Engineer: How does a nanobody grip a surface that mixes acidic loops with exposed hydrophobic side chains? The target is a DUF4352 domain-containing protein from Bacillota.

Target: MEIIQHEQQKHNILLTSDYCPNQAMINEFQTIFFTCKLQRIELCEKELKDFIVDDGARFLMLHVTIRNITNEILTMYKDDFMITFDNEGPFEAEDNFGIRNQLPDEYALKPQEEISGCLVFIISSSAKKIMLSYTEYFDDESEGKTYKLKYKIG

Starting nanobody: QVQLVESGGGLVQAGGSLRLSCAASGFTVSGIRMWWYRQAPGKEREWVAAIAKRSDRTWYADSVKGRFTISRDNAKNTVYLQMNSLKPEDTAVYYCNVQLVSDSGRISFYWGQGTQVTVSA

Computed backbone of the complex, before any changes:
Amino acid sequence: MEIIQHEQQKHNILLTSDYCPNQAMINEFQTIFFTCKLQRIELCEKELKDFIVDDGARFLMLHVTIRNITNEILTMYKDDFMITFDNEGPFEAEDNFGIRNQLPDEYALKPQEEISGCLVFIISSSAKKIMLSYTEYFDDESEGKTYKLKYKIG
Amino acid sequence: QVQLVESGGGLVQAGGSLRLSCAASGFTVSGIRMWWYRQAPGKEREWVAAIAKRSDRTWYADSVKGRFTISRDNAKNTVYLQMNSLKPEDTAVYYCNVQLVSDSGRISFYWGQGTQVTVSA
């Protein structure tokens, strides 16, 4: 992961590989439908494109690559990706702000198709830890396993 | 202009039920993500339930799953928390919360004043 410092208070944080309380750093997970690899974590203070968030909050952008590992067309929903920070949450990924390569609210992946883009969240400016989670949902709306990626950001 | 007003709290015996209401003004609850939180004395505020923009999705903290139900009534512009099989551990002030985006792109967080729920043994 890379750290990129931006003049407009955008901060890329290289989350260390040693924030994983019970195991080595894990940057990806595989569900029964897709793989998700976290490529980069970016923090943006107060302003992202034309959007301004209230004091005490900041933007968190998780840049991911998602690959459909099934033989069927897979419909993805950004609302199935949740953030937890410092015992707050879970919170769904934010609606599309029109920033470059933000993942759509809903999109389809053909078999074996891959997409790269970012999920945007709003977290407390004081947050020290984040957890990205995803829960498998089936056509009958029953739940499967929950997958988690955890990072220290402060 | 935006306001959230919780009501329906009170004293109830363990095993009882309460329904909390979160009446919204200044925005419509239809299609908007909303949350319930609670805070017990001396503890950090914790999330309890969420209702997604799509009304087919709700989430619950493990401690309340199966006992609490979040719902919305668009006609009354109100979000509810139905609390069944209440336990003394559910004693807390309950808050509803919303995050809104204005036409100018300002993202703001709104909390109600809270409503006290007390569950006696």
């Amino acid at each position: 992961m890379e750290i990129i410092q931006h003049e407009q208070q955008k901060h890329n944080i290289l989350l260390t590989s040693d924030y994983c309380p019970n195991q080595a750093m894990i940057n990806e997970f595989q569900t029964i439908f897709f793989t998700c690899k976290l490529q980069r974590i970016e923090l943006c203070e107060k302003e992202l494109k034309d959007f301004i968030v209230d004091d005490g909050a900041r933007f968190l952008m998780l840049h991911v690559t998602i690959r459909n590992i099934t033989n069927e067309i897979l419909t993805m929903y950004k609302d199935d990706f949740m953030i937890t920070f410092d015992n707050e949450g879970p919170f769904e990924a934010e609606d599309n702000f029109g920033i470059r390569n933000q993942l759509p609210d809903e999109y389809a992946l053909k078999p074996q198709e891959e997409i790269s883009g970012c999920l945007v969240f709003i977290i407390s400016s004081s947050a020290k830890k984040i957890m990205l989670s995803y829960t498998e949902y089936f056509d009958d709306e029953s739940e499967g396993k929950t997958y988690k990626l955890k990072y220290k950001i402060g | 202009q935006v306001q959230l007003v919780e009501s329906g709290g009170g004293l109830v015996q363990a095993g009882g039920s309460l329904r909390l209401s979160c009446a919204a003004s200044g925005f419509t609850v239809s299609g908007i993500r909303m949350w319930w939180y609670r805070q017990a004395p001396g503890k950090e505020r914790e999330w309890v339930a969420a209702i997604a923009k799509r009304s087919d999705r709700t989430w619950y903290a493990d401690s309340v799953k199966g006992r609490f139900t979040i719902s919305r009534d668009n006609a009354k512009n109100t979000v509810y928390l139905q609390m069944n099989s209440l336990k003394p551990e559910d004693t807390a002030v309950y808050y509803c919360n919303v995050q809104l985006v204005s036409d100018s792109g300002r993202i703001s967080f709104y909390w109600g004043q809270g409503t006290q729920v007390t569950v006696s043994a």

Analyst: It has to accommodate charge and bury greasy surface together. All structures and binding changes here are computed, not observed. Numbering is sequential along each chain; mutated residues are the binder's, and their partners are the target's.

Engineer: The first step puts glutamine in place of Arg33, which salt-bridges target Glu92 and Glu94. Should I worry?

Analyst: No, predicted binding improves, making this the running best. Gln33 hydrogen-bonds to the backbone of Pro90 and Glu92, while binder Trp35 and Trp47 gain backbone bonds nearby. The smaller side chain may let that loop settle closer.

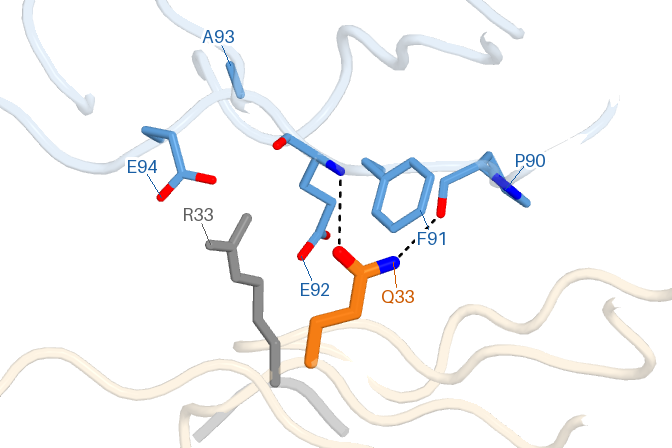
Glutamine in place of Arg33 near Pro90 and Glu92, with the old side chain gray, the new orange and target residues blue. Dashes in these pictures mark polar contacts in a single prediction; a bond that most other predictions lack is treated as absent in the text.

Engineer: Next come asparagine in place of Gln33, phenylalanine of Trp35, threonine of Arg57 and methionine of Gly105. The originals touch Glu92, Phe91, Asp80 and Ile52, respectively. Any effect?

Analyst: Yes, predicted binding weakens greatly. No reliable pose emerges, and no single mutation can be blamed.

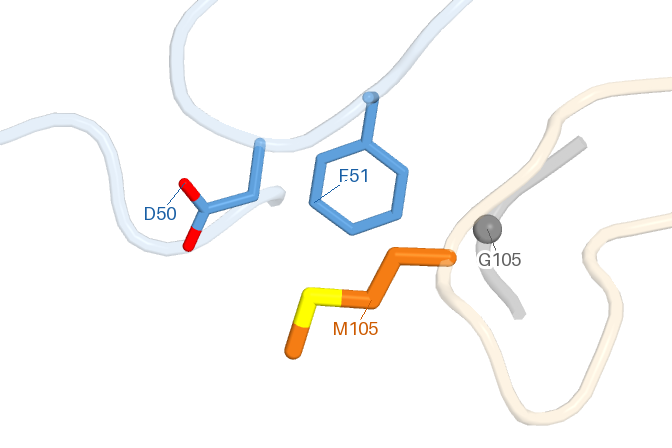
Methionine in place of Gly105, near target Asp50 and Phe51.

Engineer: Does the fit improve with threonine in place of both Gln33 and Ser104, lysine of Arg54 and valine of Ile107? Gln33 bonds to target backbone, Ser104 grazes Asp50, Arg54 pairs with Asp79 and Asp95, and Ile107 fills a hydrophobic patch.

Analyst: No, the prediction is far worse, with uncertain placement. Shortening several contacting side chains may cost too much.

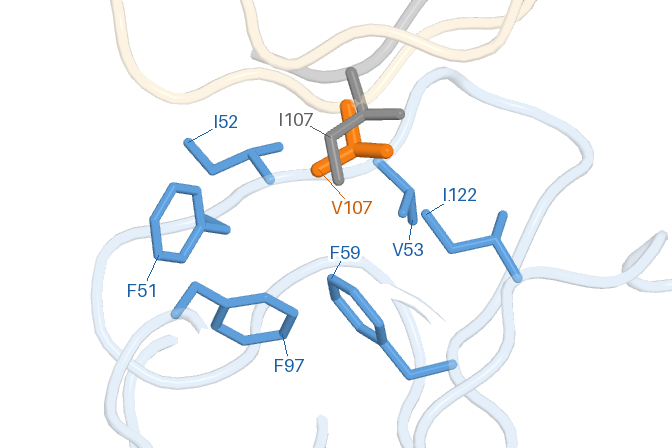
Valine in place of Ile107, near target Phe51, Phe59 and Phe97.

Engineer: I'm uneasy about arginine in place of Gln33, Lys53 and Gly105, plus lysine in place of Arg57. The first two touch Glu92, the others Ile52 and Asp80. Should I be?

Analyst: No, predicted binding barely moves, and the running best stays. Salt bridges appear, including Arg105 to target Asp50, but binder Trp35 and Trp47 lose their backbone bonds, perhaps cancelling the gain.

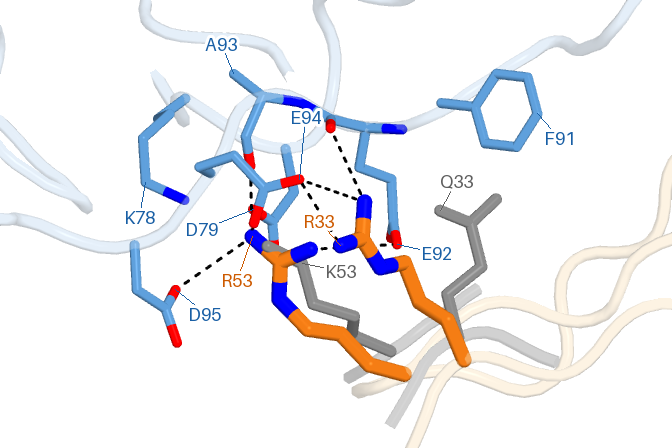
Arginine in place of Lys53 and Gln33, near target Glu92, Glu94 and Asp95.

Engineer: Does phenylalanine in place of Arg54, the partner of target Asp79 and Asp95, do anything?

Analyst: Yes, it sharply weakens predicted binding. The ring only brushes Asp79, so the lost salt bridges probably matter.

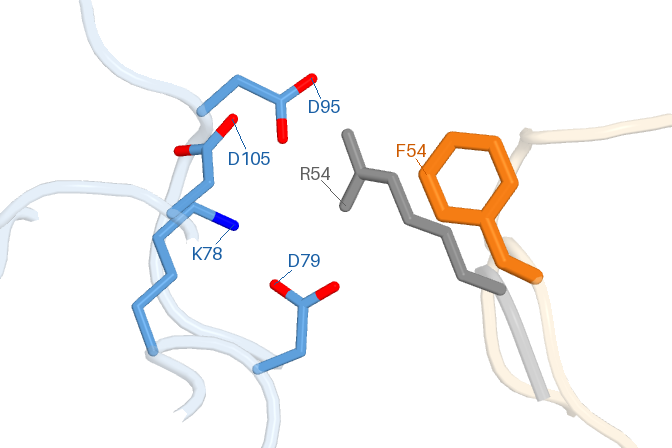
Phenylalanine in place of Arg54, near target Asp79 and Asp95.

Engineer: Lys53 also pairs with those aspartates and lies against Glu92. Is phenylalanine in its place more complementary?

Analyst: No, it is predicted to be far worse, with no dependable pose. An uncharged ring probably suits this acidic cluster poorly.

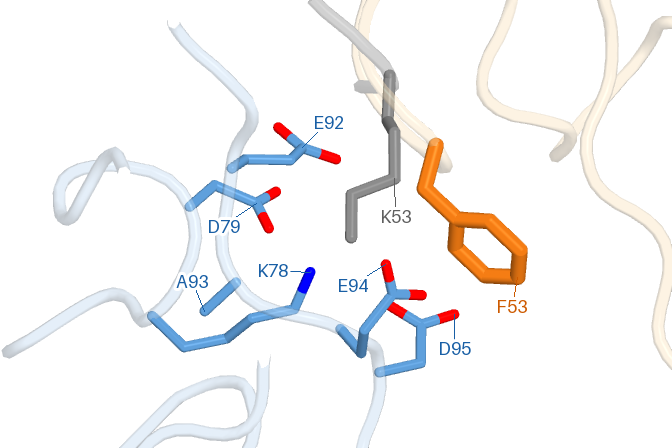
Phenylalanine in place of Lys53, near target Asp79, Glu92 and Asp95.

Engineer: Could tryptophan in place of Ala50, which skims Pro90, and methionine in place of Ile107, on the hydrophobic patch, wreck binding?

Analyst: Yes, a large loss is predicted. Trp50 reaches Met82, Pro90 and Glu92, but binder Gln33 and Lys53 lose hydrogen bonds, and Met107 misses Val53. The added bulk may displace the loop, though neither mutation is isolated.

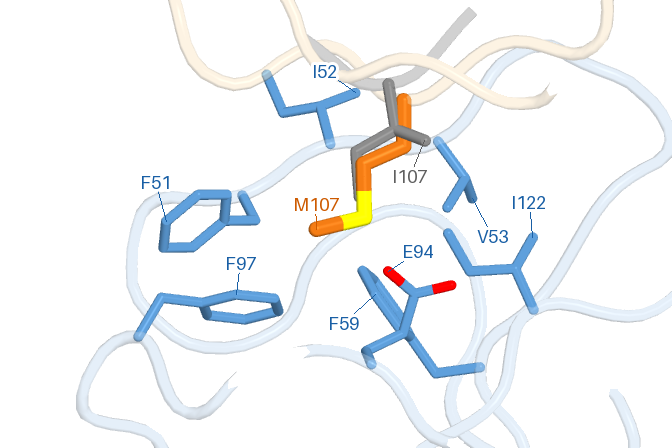
Methionine in place of Ile107, near target Phe51, Val53 and Phe97.

Engineer: Take valine in place of Gln33, histidine of Arg54, phenylalanine of Trp59 and threonine of Gln99. The originals meet Glu92, Asp79, Met82 and Glu94, respectively. Does binding change?

Analyst: Yes, it falls steeply in the prediction, and no convincing complex forms. Losing the charge at 54 may contribute.

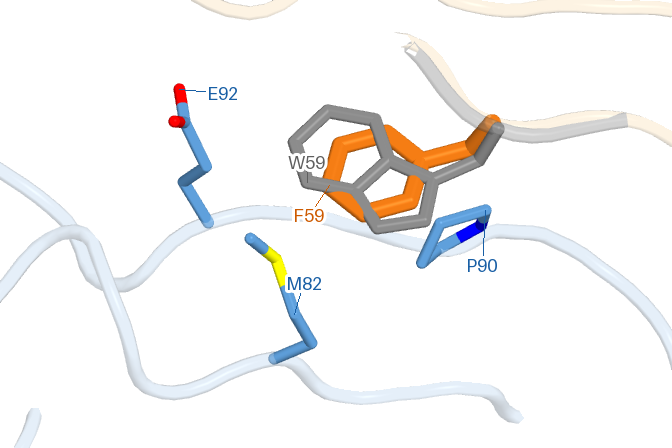
Phenylalanine in place of Trp59, overlaid on the earlier pose, near target Met82, Pro90 and Glu92.

Engineer: Does CDR3 fit better with asparagine in place of Ser104 and Ser108, tyrosine of Arg106 and valine of Phe109? Ser104 grazes Asp50, Arg106 and Ser108 hold target Asp54, and Phe109 covers Ile122.

Analyst: No, predicted binding is much poorer. Without a trustworthy pose, the cause stays unclear.

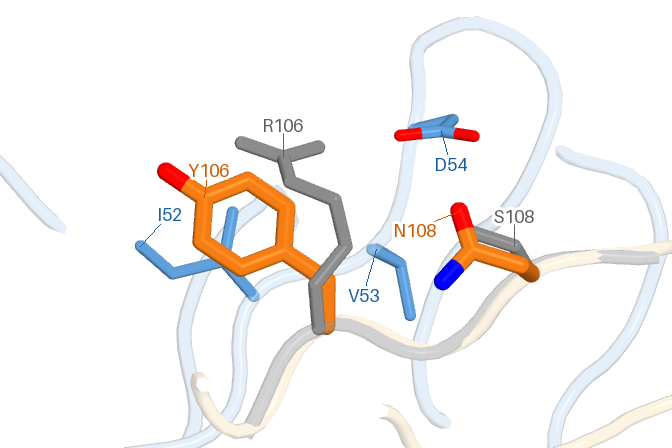
Tyrosine in place of Arg106 and asparagine of Ser108, near target Asp54.

Engineer: Should I fear valine in place of Arg57 and Ile107, tyrosine of Gln99 and asparagine of Gly105? The originals contact Asp80, the hydrophobic patch, Glu94 and Ile52, respectively.

Analyst: Yes, the predicted drop is large. Tyr99 and Asn105 add packing, but Val57 loses Asp80, and Val107 no longer reaches Phe51, Phe59 or Phe97. Those losses plausibly dominate.

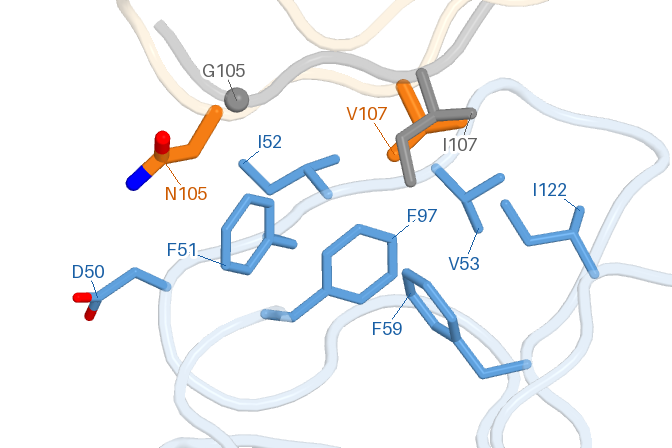
Valine in place of Ile107 and asparagine of Gly105, near target Phe51, Phe59 and Phe97.

Engineer: Gln99 hydrogen-bonds to Glu94, and Val101 rests on Phe51. Do glutamate in place of Gln99 and threonine of Val101 matter?

Analyst: Yes, they strengthen predicted binding and join the running best. Thr101 still touches Phe51, while Glu99 puts like charge beside Glu94. The contacts don't explain the gain.

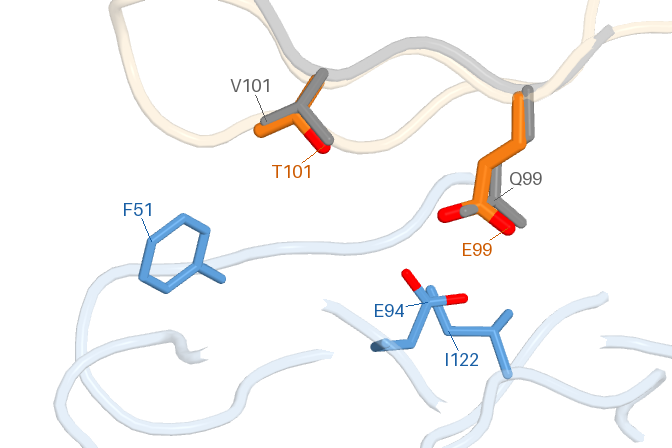
Glutamate in place of Gln99 and threonine of Val101, near target Glu94 and Phe51.

Engineer: Is complementarity better with asparagine in place of Gln33, the backbone partner of Pro90 and Glu92, and threonine of Ser55, which has no steady contact?

Analyst: No, predicted binding is far worse. Asn33 bonds to Glu92 but loses those backbone contacts, and binder Trp47 and Lys53 also lose bonds. The shorter amide may not reach far enough.

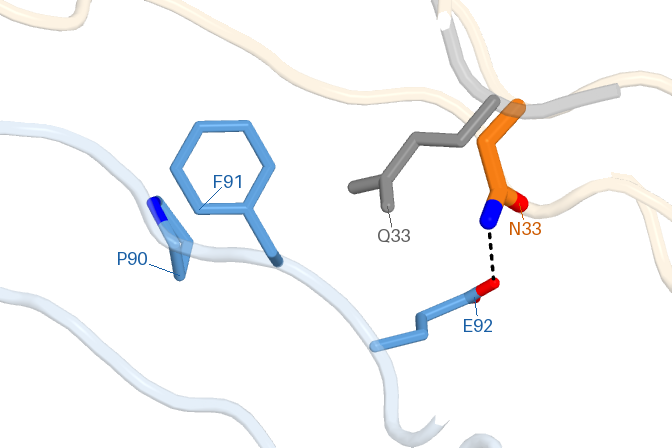
Asparagine in place of Gln33, near target Pro90 and Glu92.

Engineer: Is it risky to put arginine in place of Lys53, amid the acids, and glycine of Ser108, which bonds to target Asp54?

Analyst: No, predicted binding holds level, and neither is kept. Arg53 trades Asp95 for salt bridges to Glu92 and Glu94, and Gly108 hardly meets Asp54. Either cation seems acceptable at 53.

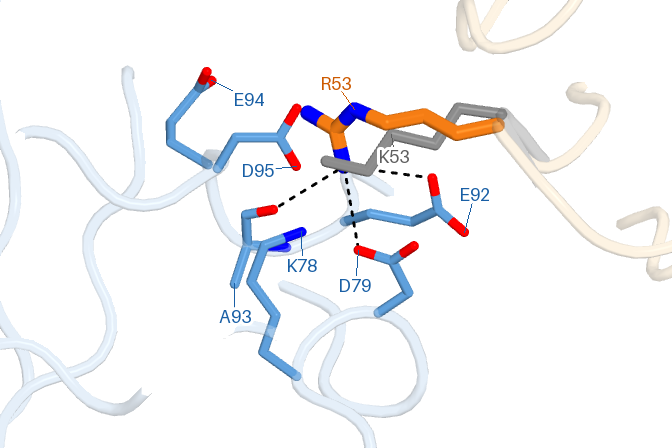
Arginine in place of Lys53, near target Glu92, Glu94 and Asp95.

Engineer: Repeat those two, adding lysine in place of Ile32 and phenylalanine of Met34, both without steady target contact. Any effect?

Analyst: Yes, predicted binding strengthens, and all four enter the running best. Lys32 and Phe34 make no lasting contact either, yet binder Ala50 now packs against Pro90, Phe109 against Phe91, and Arg57 bonds to Tyr137. Given the previous step, the added pair probably helps indirectly, perhaps by shaping CDR1.

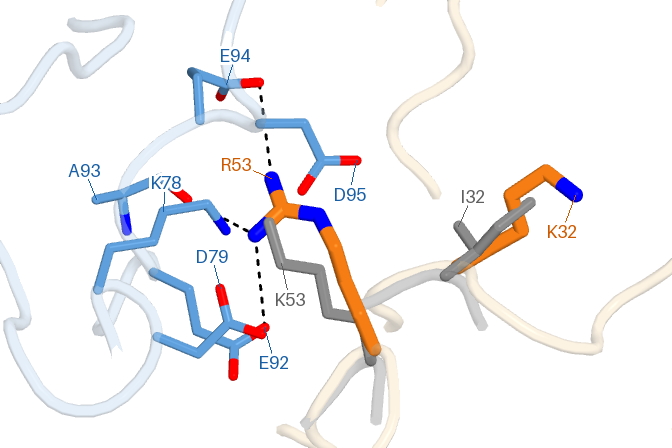
Arginine in place of Lys53 and lysine of Ile32, with target Glu92 and Glu94.

Engineer: Does the interface improve with histidine in place of Gln33, on Glu92, and alanine of Arg106, paired with target Asp54?

Analyst: No, predicted binding worsens. His33 keeps its backbone bond and adds Phe91, but the Asp54 salt bridge goes, as does binder Arg57's bond to Tyr137. Either loss could contribute.

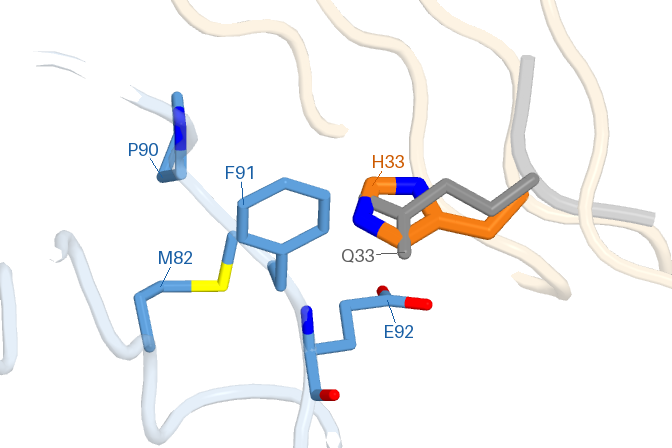
Histidine in place of Gln33, near target Phe91 and Glu92.

Engineer: What about asparagine in place of Gly31, Gln33 and Arg54, with lysine in place of Arg53? Gly31 has no steady partner; the rest engage the acidic loops. Should I worry?

Analyst: Yes, predicted binding drops heavily, with no credible pose. Shortening 33 and neutralizing 54 both echo earlier losses.

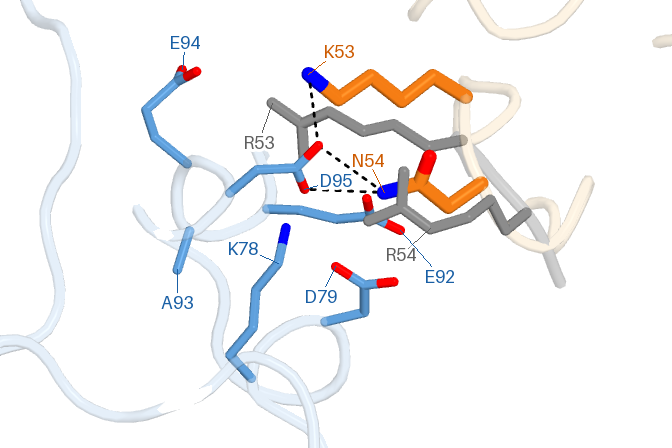
Lysine in place of Arg53 and asparagine of Arg54, near target Asp79, Glu92 and Asp95.

Engineer: Does isoleucine in place of Arg53, which salt-bridges Glu92 and Glu94, change anything?

Analyst: Yes, predicted binding is much weaker. Ile53 keeps its packing and backbone bond with Glu92 but forms no salt bridges, again suggesting that charge matters here.

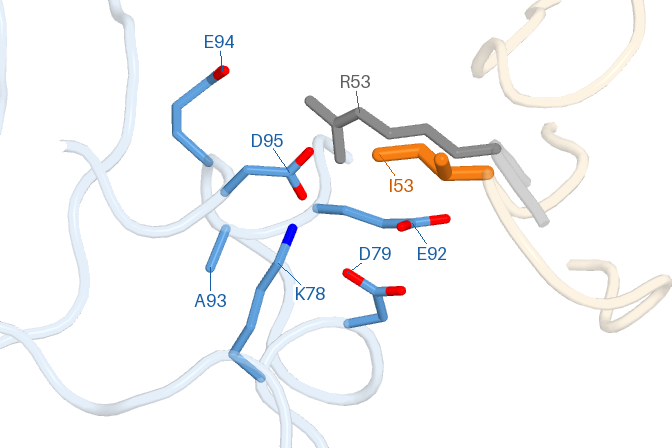
Isoleucine in place of Arg53, near target Glu92 and Glu94.

Engineer: Ile107 nestles against target Phe51, Phe59, Phe97 and Ile122. Does leucine in its place fit better?

Analyst: No, predicted binding worsens. Leu107 keeps the backbone bonds to Ile52 and Asp54 but loses Phe97, so shape seems to count beyond hydrophobicity.

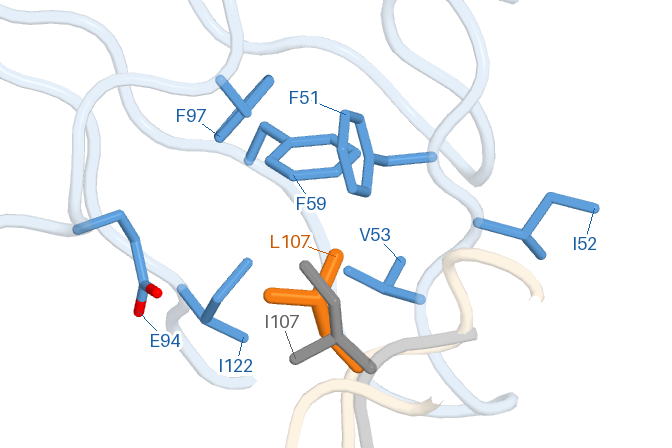
Leucine in place of Ile107, near target Phe51, Phe97 and Ile122.

Engineer: Which design is best overall?

Analyst: The one carrying Lys32, Gln33, Phe34, Arg53, Glu99, Thr101 and Gly108. Its modelled interface is confident, and it is predicted to bind far better than the start.

Final nanobody: QVQLVESGGGLVQAGGSLRLSCAASGFTVSGKQFWWYRQAPGKEREWVAAIARRSDRTWYADSVKGRFTISRDNAKNTVYLQMNSLKPEDTAVYYCNVELTSDSGRIGFYWGQGTQVTVSA

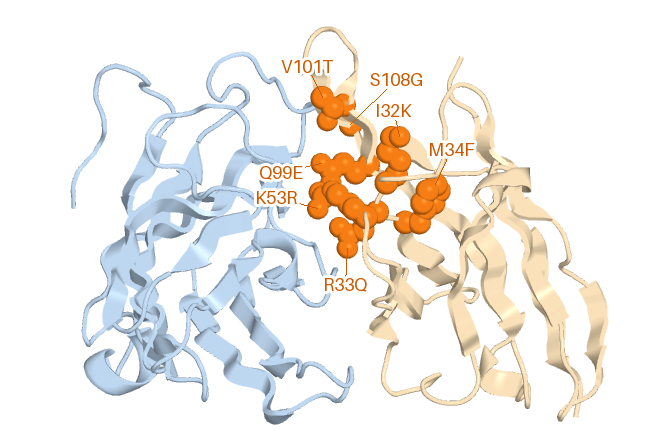
The final complex, with the target pale blue, the binder pale orange and changed side chains as orange spheres.

Engineer: So what does this target want?

Analyst: The predictions favor positive side chains at binder 53 and 54, facing the acidic loops, and isoleucine at 107, filling the phenylalanine-rich patch while CDR3 pairs with target backbone. They favor glutamine at 33 against Glu92's backbone, with binder Trp35, Trp47 and Trp59 around target Pro90 and Phe91. Arg57 and Arg106, paired with target Asp80 and Asp54, look worth keeping, though neither was changed alone. Avoid hydrophobic residues at 53 and 54, other shapes at 107 and, less certainly, shorter side chains at 33 or bulk at 50. Extra salt bridges alone don't guarantee a predicted gain.